# An antibody Fv against a DUF4296 domain-containing protein

The starting design is an antibody Fv that rests its three heavy-chain complementarity-determining regions (CDRs) on a largely helical surface of its target, a DUF4296 domain-containing protein from unclassified Ignavibacteria. All structures and outcomes here are computed predictions, and none has been tested experimentally.

Target sequence: MKLYFNKSSPAIFFTFVLFLCFNCSKEKIIEEDKLVLIYSDMLVAQDTINLSAAGLDSLRDAVLNKYDVNEQLYKTTLDYYNQDPDKWEVFFDKVIVHVGSLRKKPG

Starting design: VH: EVQLVESGGGLVQPGGSLRLSCAASGFLFDFYAMNWVRQAPGKGLEWVSWINPQSGRTYYADSVKGRFTISRDNAKNSLSLQMNSLRDEDTAVYYCAREKIGDYTLPMAVWGQGTTVTVSS VL: DIQMTQSPSSVSASVGDRVTITCRASQGVDINVAWYQQKPGKAPKFLIYAASNLHSGVPSRFSGSGSGTDFTLTISSLQPEDFATYYCLQTYSFPRTFGGGTKVEIK

Structure prediction before any mutation:
Amino acid sequence: MKLYFNKSSPAIFFTFVLFLCFNCSKEKIIEEDKLVLIYSDMLVAQDTINLSAAGLDSLRDAVLNKYDVNEQLYKTTLDYYNQDPDKWEVFFDKVIVHVGSLRKKPG
Amino acid sequence: EVQLVESGGGLVQPGGSLRLSCAASGFLFDFYAMNWVRQAPGKGLEWVSWINPQSGRTYYADSVKGRFTISRDNAKNSLSLQMNSLRDEDTAVYYCAREKIGDYTLPMAVWGQGTTVTVSS
Amino acid sequence: DIQMTQSPSSVSASVGDRVTITCRASQGVDINVAWYQQKPGKAPKFLIYAASNLHSGVPSRFSGSGSGTDFTLTISSLQPEDFATYYCLQTYSFPRTFGGGTKVEIK
Repeated sequence: MKLYFNKSSPAIFFTFVLFLCFNCSKEKIIEEDKLVLIYSDMLVAQDTINLSAAGLDSLRDAVLNKYDVNEQLYKTTLDYYNQDPDKWEVFFDKVIVHVGSLRKKPG
Repeated sequence: EVQLVESGGGLVQPGGSLRLSCAASGFLFDFYAMNWVRQAPGKGLEWVSWINPQSGRTYYADSVKGRFTISRDNAKNSLSLQMNSLRDEDTAVYYCAREKIGDYTLPMAVWGQGTTVTVSS
Repeated sequence: DIQMTQSPSSVSASVGDRVTITCRASQGVDINVAWYQQKPGKAPKFLIYAASNLHSGVPSRFSGSGSGTDFTLTISSLQPEDFATYYCLQTYSFPRTFGGGTKVEIK
């Protein structure tokens, strides 16, 4: 994710907020490797569980709880990734590798 | 039940615009890539566009680049195709299709019923 | 762009016959080929992914093979419900490309 500003100029509120969010890059978001596990578990579980609308909500809650992550932290992390398409591309490449590694495990 | 439902098709003059929508239900929409595929009357399938699960990356067929824009609203479980500068050759049934990412990608494993676009010359 | 050349363009066969459809890529696509069935007035139905893996619910009379540039869809014993047009798709690179289709007609 691109850190937005390196100037001290106060002229743009969005610039000022994103400069503070450069410092806020220390804000709690889910570390990428952990997010890969969360996303992968949700993908895999959707194939193996009968999913009603209630089942979809339960699936999301169960996976987040497994990794000790609340919905707000999850949403904040997704918003962080949404700022930069290249972050998502790198992330999805890791999900693909991780899901593939599950199939290679000996039996 | 997993469902995709396209809408927004219709009759339009060359040079005109249309916006297609695809409503998704029964799955976690933001976990799947989405495609648009079209089929002109009596012709084969033609891939049109793709978007990643979180709207970060898009790709287009050369025939539509610069004229069509794929987008998604994950909060509304909605996929869109904005079509501008329409031509006679854009006449087709337009399908949205869900794609699961993974080591063995399931490309376009779930399809909608299609919506018809007719560009009348 | 990778061109997918599908042959034959049509085939007439009897119930119980073995039908073979081929698809050739203009350059190597590893195993990144899927197969679809489409009946008149309906959306395509997903049959095979990664060249040879049957999608859930697809009858075992369907099989796929190939890697690199040459791919085959086989129907081991044609049934009346197999009247359709069949398409291959490469997903190795963007833009994604379908083959031209093979119409299977029962005599």

Residues are numbered sequentially along each chain, not by an antibody scheme. In CDR-H1, heavy-chain Leu28 lies against target Gln46 and Leu56, and heavy-chain Phe31 against target Tyr39, Met42 and Leu43. CDR-H2 gathers around target Trp88 and Phe92, while heavy-chain Arg57 pairs with target Asp86 and Glu89. In CDR-H3, heavy-chain Lys100 forms a salt bridge with target Asp47, and heavy-chain Ile101 spans target Leu43 and Phe92. Each variant is compared with its parent, the best design so far.

## CDR-H2 beside target Pro85

The variant bearing heavy-chain p.Gly56Asp is predicted to bind far worse than the parent. The glycine only grazes target Pro85, and with aspartate the Fv cannot be placed reliably. The new carboxylate may be repelled by target Asp86 and Glu89, or the loop may need glycine's backbone freedom.

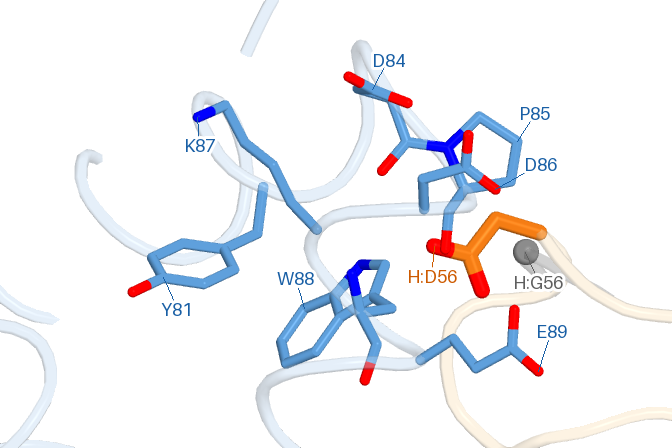
Heavy-chain p.Gly56Asp is overlaid on the parent's pose, with the old residue gray, the new side chain orange, and target residues including Pro85, Asp86 and Glu89 blue. Each close-up shows one of several predicted models, with close polar atoms joined by dashes; only those that persist from model to model count as bonds in the text.

## CDR-H1 and the helix bearing target Gln46

The model indicates that heavy-chain p.Leu28Gln greatly weakens the interface. The parent's leucine presses against target Gln46 and Leu56, and its backbone hydrogen-bonds to that Gln46. The variant has no dependable pose. Since glutamine offers the same backbone groups, the likelier cause is the loss of a nonpolar side chain.

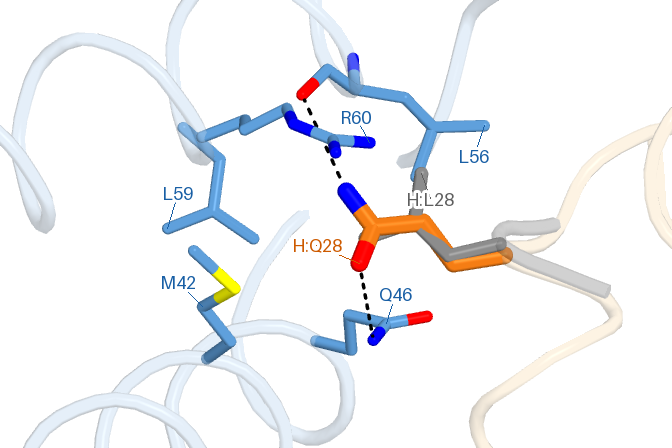
Heavy-chain p.Leu28Gln is shown with target Met42, Gln46 and Leu56.

Heavy-chain p.Leu28Asn is likely a large setback. Asparagine is close to leucine in size and branching, yet no convincing complex emerges. This suggests that shape is not enough beside target Leu56, where an amide would give up water without gaining a good partner.

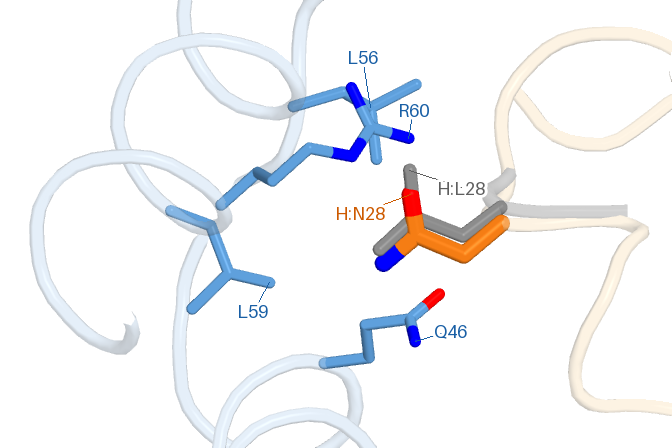
Heavy-chain p.Leu28Asn is overlaid on the parent's pose near target Gln46, Leu56 and Leu59.

With heavy-chain p.Phe31Trp, the Fv is expected to hold the target far less well than the parent does. Phenylalanine nestles against target Tyr39, Met42 and Leu43, whereas tryptophan leaves the binding geometry uncertain. Both are aromatic, so the larger double ring may simply not fit.

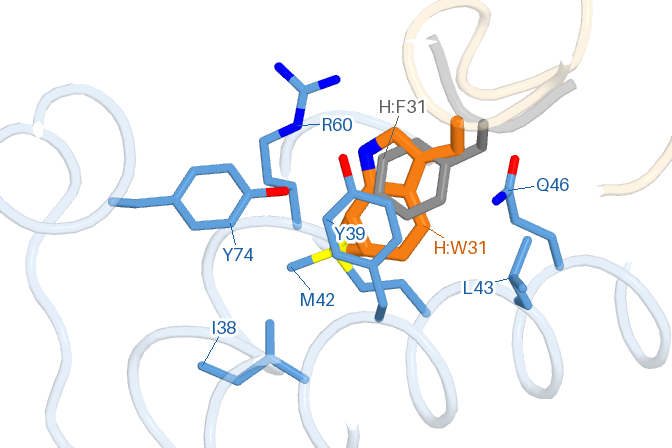
Heavy-chain p.Phe31Trp is shown among target Tyr39, Met42 and Leu43.

According to the model, heavy-chain p.Leu28Asp severely weakens the interface. Leucine's contacts with target Gln46 and Leu56 give way to an unresolved pose. Burying a charge is generally costly, and the result agrees with those for both amides: this position appears to need hydrophobic packing.

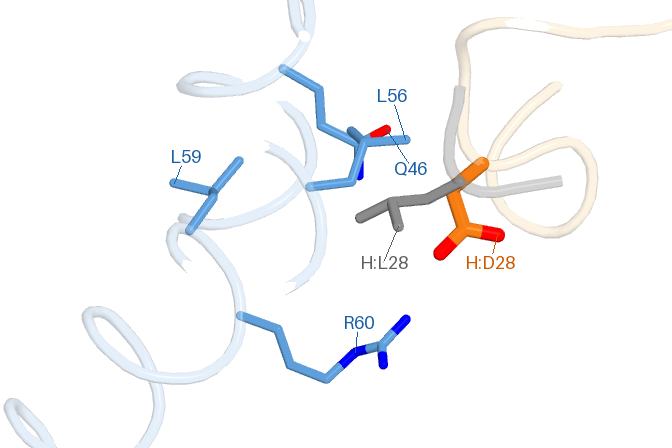
Heavy-chain p.Leu28Asp is shown near target Gln46, Leu56 and Arg60.

Combining heavy-chain p.Phe27Tyr and p.Phe31Arg is probably a major step backward. Heavy-chain Phe27 only brushes target Gln46 and Leu56, while heavy-chain Phe31 covers target Tyr39, Met42 and Leu43. The variant finds no trustworthy placement. A charge on that nonpolar patch is a plausible cause, although the two substitutions cannot be separated. The starting design remains the parent.

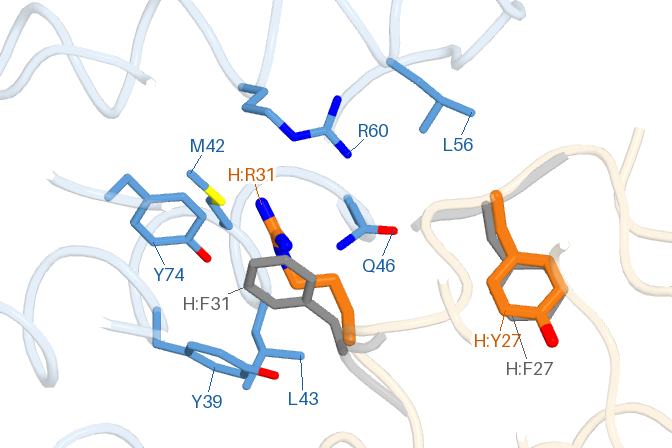
Heavy-chain p.Phe27Tyr and p.Phe31Arg are overlaid on the parent's pose with target Tyr39, Met42, Leu43, Gln46 and Leu56.

## CDR-H2 and CDR-H3 around target Phe92

The variant carrying heavy-chain p.Asn52His and p.Gly102Leu is predicted to bind far better than the parent. Histidine lies against target Phe92, as asparagine does. Where glycine scarcely reaches target Ile96, leucine packs against target Leu43 and Val99, plausibly filling a hydrophobic gap.

Elsewhere, heavy-chain Ser55 settles against target Pro85 and Glu89 and hydrogen-bonds to the latter. The backbone hydrogen bond from heavy-chain Asp30 to target Tyr39 disappears, as does the salt bridge from heavy-chain Arg57 to target Asp86. Neither substitution can be credited alone, and both are carried forward in the new parent.

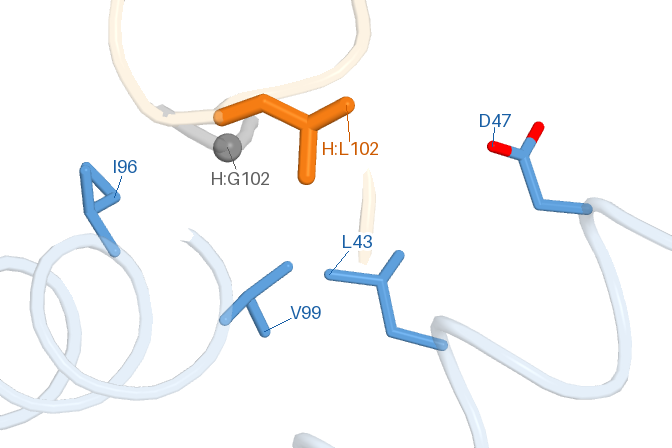
Heavy-chain p.Gly102Leu is shown with target Leu43, Asp47, Ile96 and Val99.

In the model, heavy-chain p.Phe27Trp with p.His52Glu greatly weakens the interface. Tryptophan stays at the fringe of target Gln46 and Leu56, and glutamate still meets target Phe92. However, heavy-chain Ser55 loses its hold on target Pro85 and Glu89, although heavy-chain Asp30 regains its bond to target Tyr39. An acid near target Glu89 may unsettle the loop.

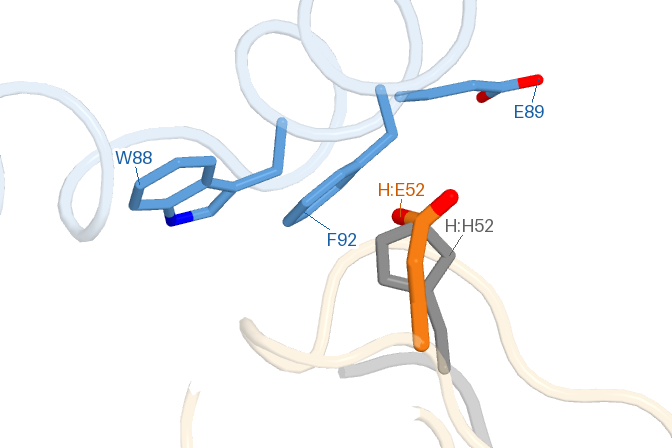
Heavy-chain p.His52Glu is shown with target Trp88, Glu89 and Phe92.

Heavy-chain p.Ser55Tyr is likely a severe setback. Serine fits against target Pro85 and hydrogen-bonds to target Glu89, while the tyrosine variant cannot be positioned with confidence. Tyrosine also has a hydroxyl, but carries it beyond a ring that is probably too bulky here.

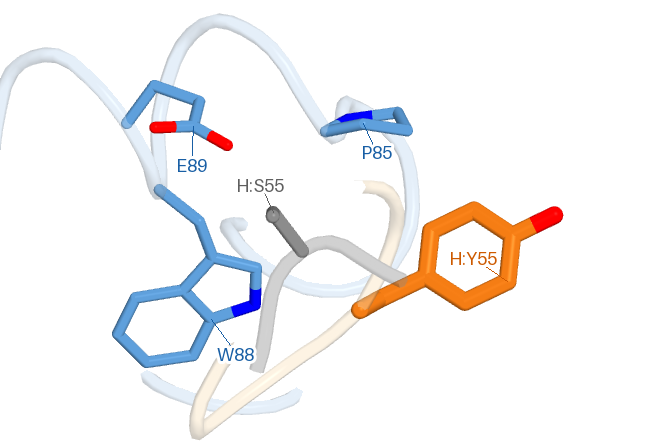
Heavy-chain p.Ser55Tyr is overlaid on the parent's pose beside target Pro85, Trp88 and Glu89.

The Fv bearing heavy-chain p.His52Gln and p.Asp103Gly is computed to bind much more weakly than the parent. Histidine's packing against target Phe92 dwindles to a glancing contact, while heavy-chain position 103 skims target Ile96 both before and after. The pose shifts, restoring the starting design's bonds to target Tyr39 and Asp86 but breaking the hydrogen bond between heavy-chain Ser55 and target Glu89. Either the missing ring or glycine's added flexibility could contribute.

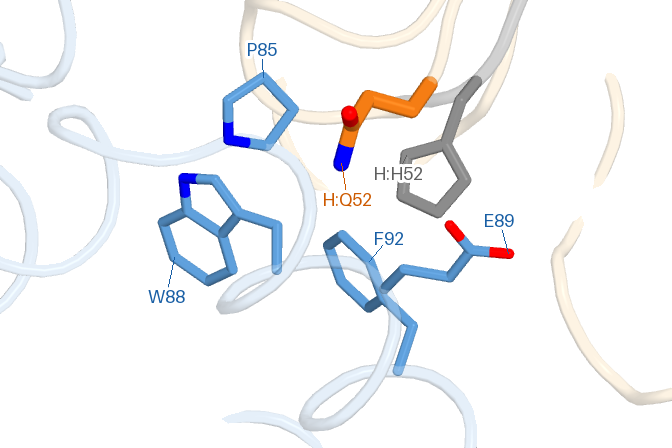
Heavy-chain p.His52Gln is shown with target Pro85, Trp88, Glu89 and Phe92.

## CDR-H1 around target Met42

The model suggests that heavy-chain p.Leu28Gln with p.Phe31Trp sharply weakens the interface. In this parent, the leucine and phenylalanine both lean on target Met42 as well as their original partners, and the variant yields no credible pose. Each substitution is damaging alone in the starting design, and the altered CDR-H2 and CDR-H3 do not rescue the pair.

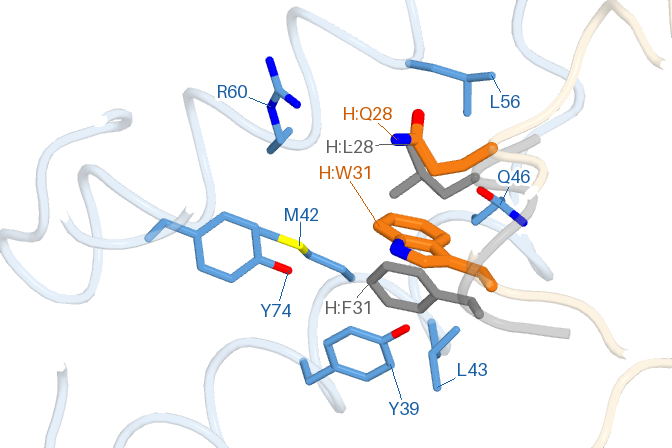
Heavy-chain p.Leu28Gln and p.Phe31Trp are shown with target Tyr39, Met42, Leu43, Gln46 and Leu56.

## The loops facing target Tyr39, Trp88 and Glu89

Heavy-chain p.Gln54Lys is likely an improvement. Lysine gives up glutamine's hydrogen bond to target Tyr39 but keeps the packing against target Trp88 and Phe92, whose rings may suit its long chain and positive charge. In CDR-H3, heavy-chain Ile101 and Tyr104 gain packing against target Leu43 and Ile96, respectively, while heavy-chain Lys100 loses its salt bridge to target Asp47. These mixed changes do not clearly explain the gain. The variant becomes the parent.

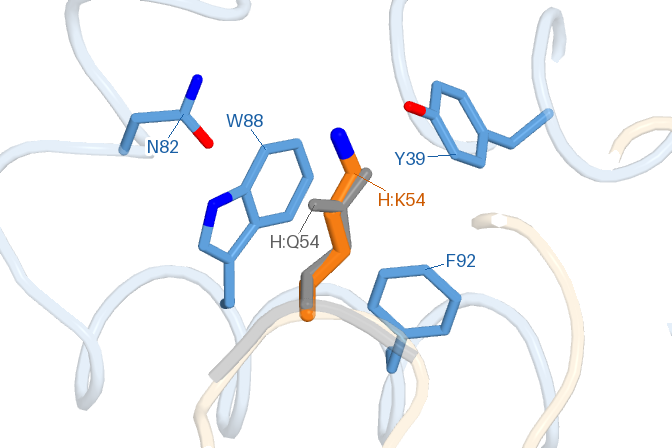
Heavy-chain p.Gln54Lys is shown with target Tyr39, Asn82, Trp88 and Phe92.

The variant with heavy-chain p.Lys54Tyr and p.Leu102Pro is predicted to bind far worse than the parent. In that parent, the lysine rests on target Trp88 and Phe92, and the leucine's backbone now hydrogen-bonds to target Asp47. No reliable arrangement survives the substitutions. Proline lacks a backbone NH and restricts loop shape, and tyrosine may crowd the target's rings, so either could be responsible.

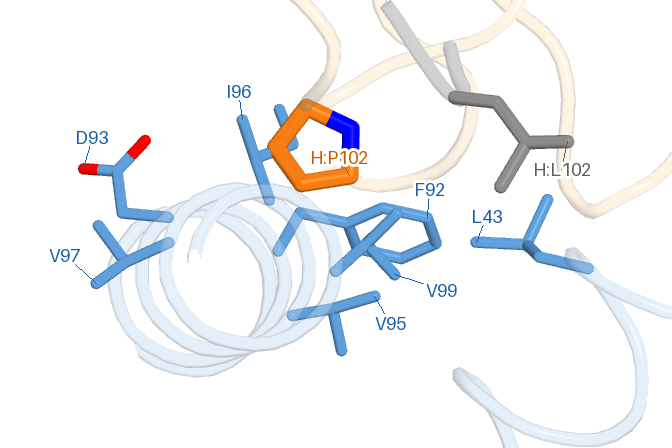
Heavy-chain p.Leu102Pro is overlaid on the parent's pose near target Leu43, Phe92, Ile96 and Val99.

The model finds that heavy-chain p.Ser55His weakens the interface. Histidine only grazes target Pro85 and loses serine's packing and hydrogen bond with target Glu89. New contacts from heavy-chain His52 to target Trp88 and Glu89, and from heavy-chain Lys54 to target Tyr39, apparently fail to compensate. As with tyrosine, a ring seems too large for this position.

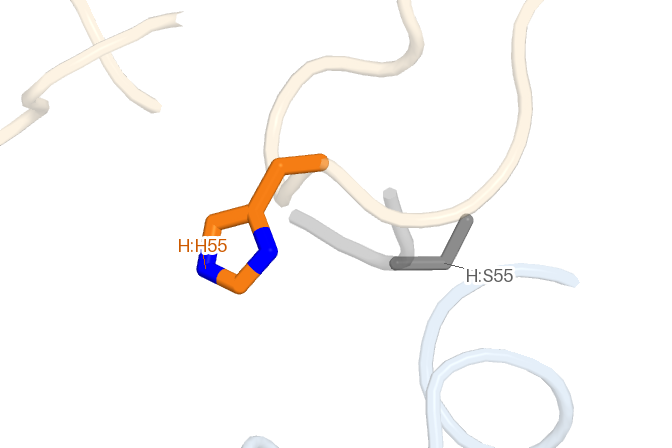
Heavy-chain p.Ser55His is shown with the parent overlaid on the variant's pose and no target residue near enough to draw.

Pairing heavy-chain p.Phe31Met with p.His52Asn is likely a large setback. Methionine keeps phenylalanine's partners, target Tyr39, Met42 and Leu43, but asparagine hardly reaches target Phe92. Heavy-chain Ser55 detaches from target Pro85 and Glu89, while heavy-chain Arg57 recovers its salt bridge with target Asp86. Every replacement of heavy-chain His52 loses the serine's hydrogen bond, suggesting that histidine helps position the loop, though each comes with a second substitution.

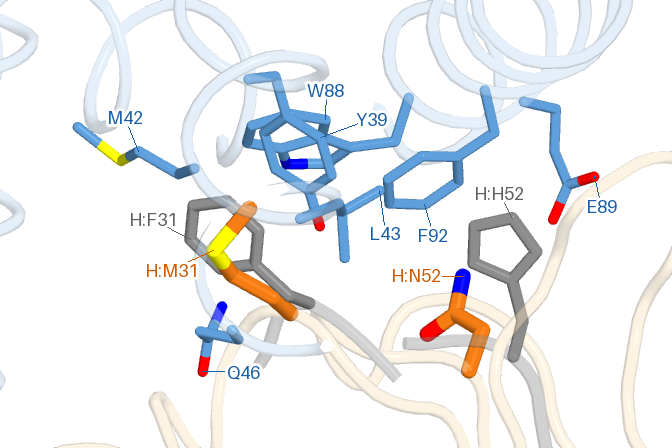
Heavy-chain p.Phe31Met and p.His52Asn are shown with target Tyr39, Met42, Leu43, Glu89 and Phe92.

## The whole interface

The best design carries heavy-chain p.Asn52His, p.Gln54Lys and p.Gly102Leu, with the light-chain sequence unchanged. Its interface is modelled with confidence, and it is predicted to bind far better than the starting design.

Final design: VH: EVQLVESGGGLVQPGGSLRLSCAASGFLFDFYAMNWVRQAPGKGLEWVSWIHPKSGRTYYADSVKGRFTISRDNAKNSLSLQMNSLRDEDTAVYYCAREKILDYTLPMAVWGQGTTVTVSS VL: DIQMTQSPSSVSASVGDRVTITCRASQGVDINVAWYQQKPGKAPKFLIYAASNLHSGVPSRFSGSGSGTDFTLTISSLQPEDFATYYCLQTYSFPRTFGGGTKVEIK

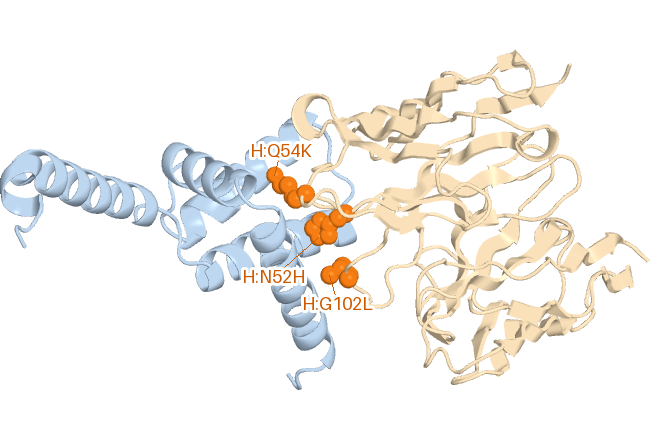
The final complex is shown with the target pale blue, the binder pale orange, and the side chains that differ from the start as orange spheres.

The predictions favor a binder that covers this target's nonpolar patches with closely sized side chains. In CDR-H1, that means heavy-chain Leu28 against target Met42, Gln46 and Leu56, and heavy-chain Phe31 against target Tyr39, Met42 and Leu43. In CDR-H2, they favor heavy-chain His52 and Lys54 at target Phe92, with the small, polar heavy-chain Ser55 and the basic heavy-chain Arg57 engaging target Glu89. In CDR-H3, they favor heavy-chain Leu102, whose benefit is seen only together with the histidine. Its backbone and heavy-chain Arg98 engage target Asp47, while heavy-chain Ile101 and Tyr104 cover target Ile96.

On the heavy chain, the predictions argue against polar or acidic residues at 28, tryptophan at 31, rings at 55 and aspartate at 56. With less certainty, because they appear only in pairs, they also disfavor arginine or methionine at 31, replacement of histidine at 52 and proline at 102.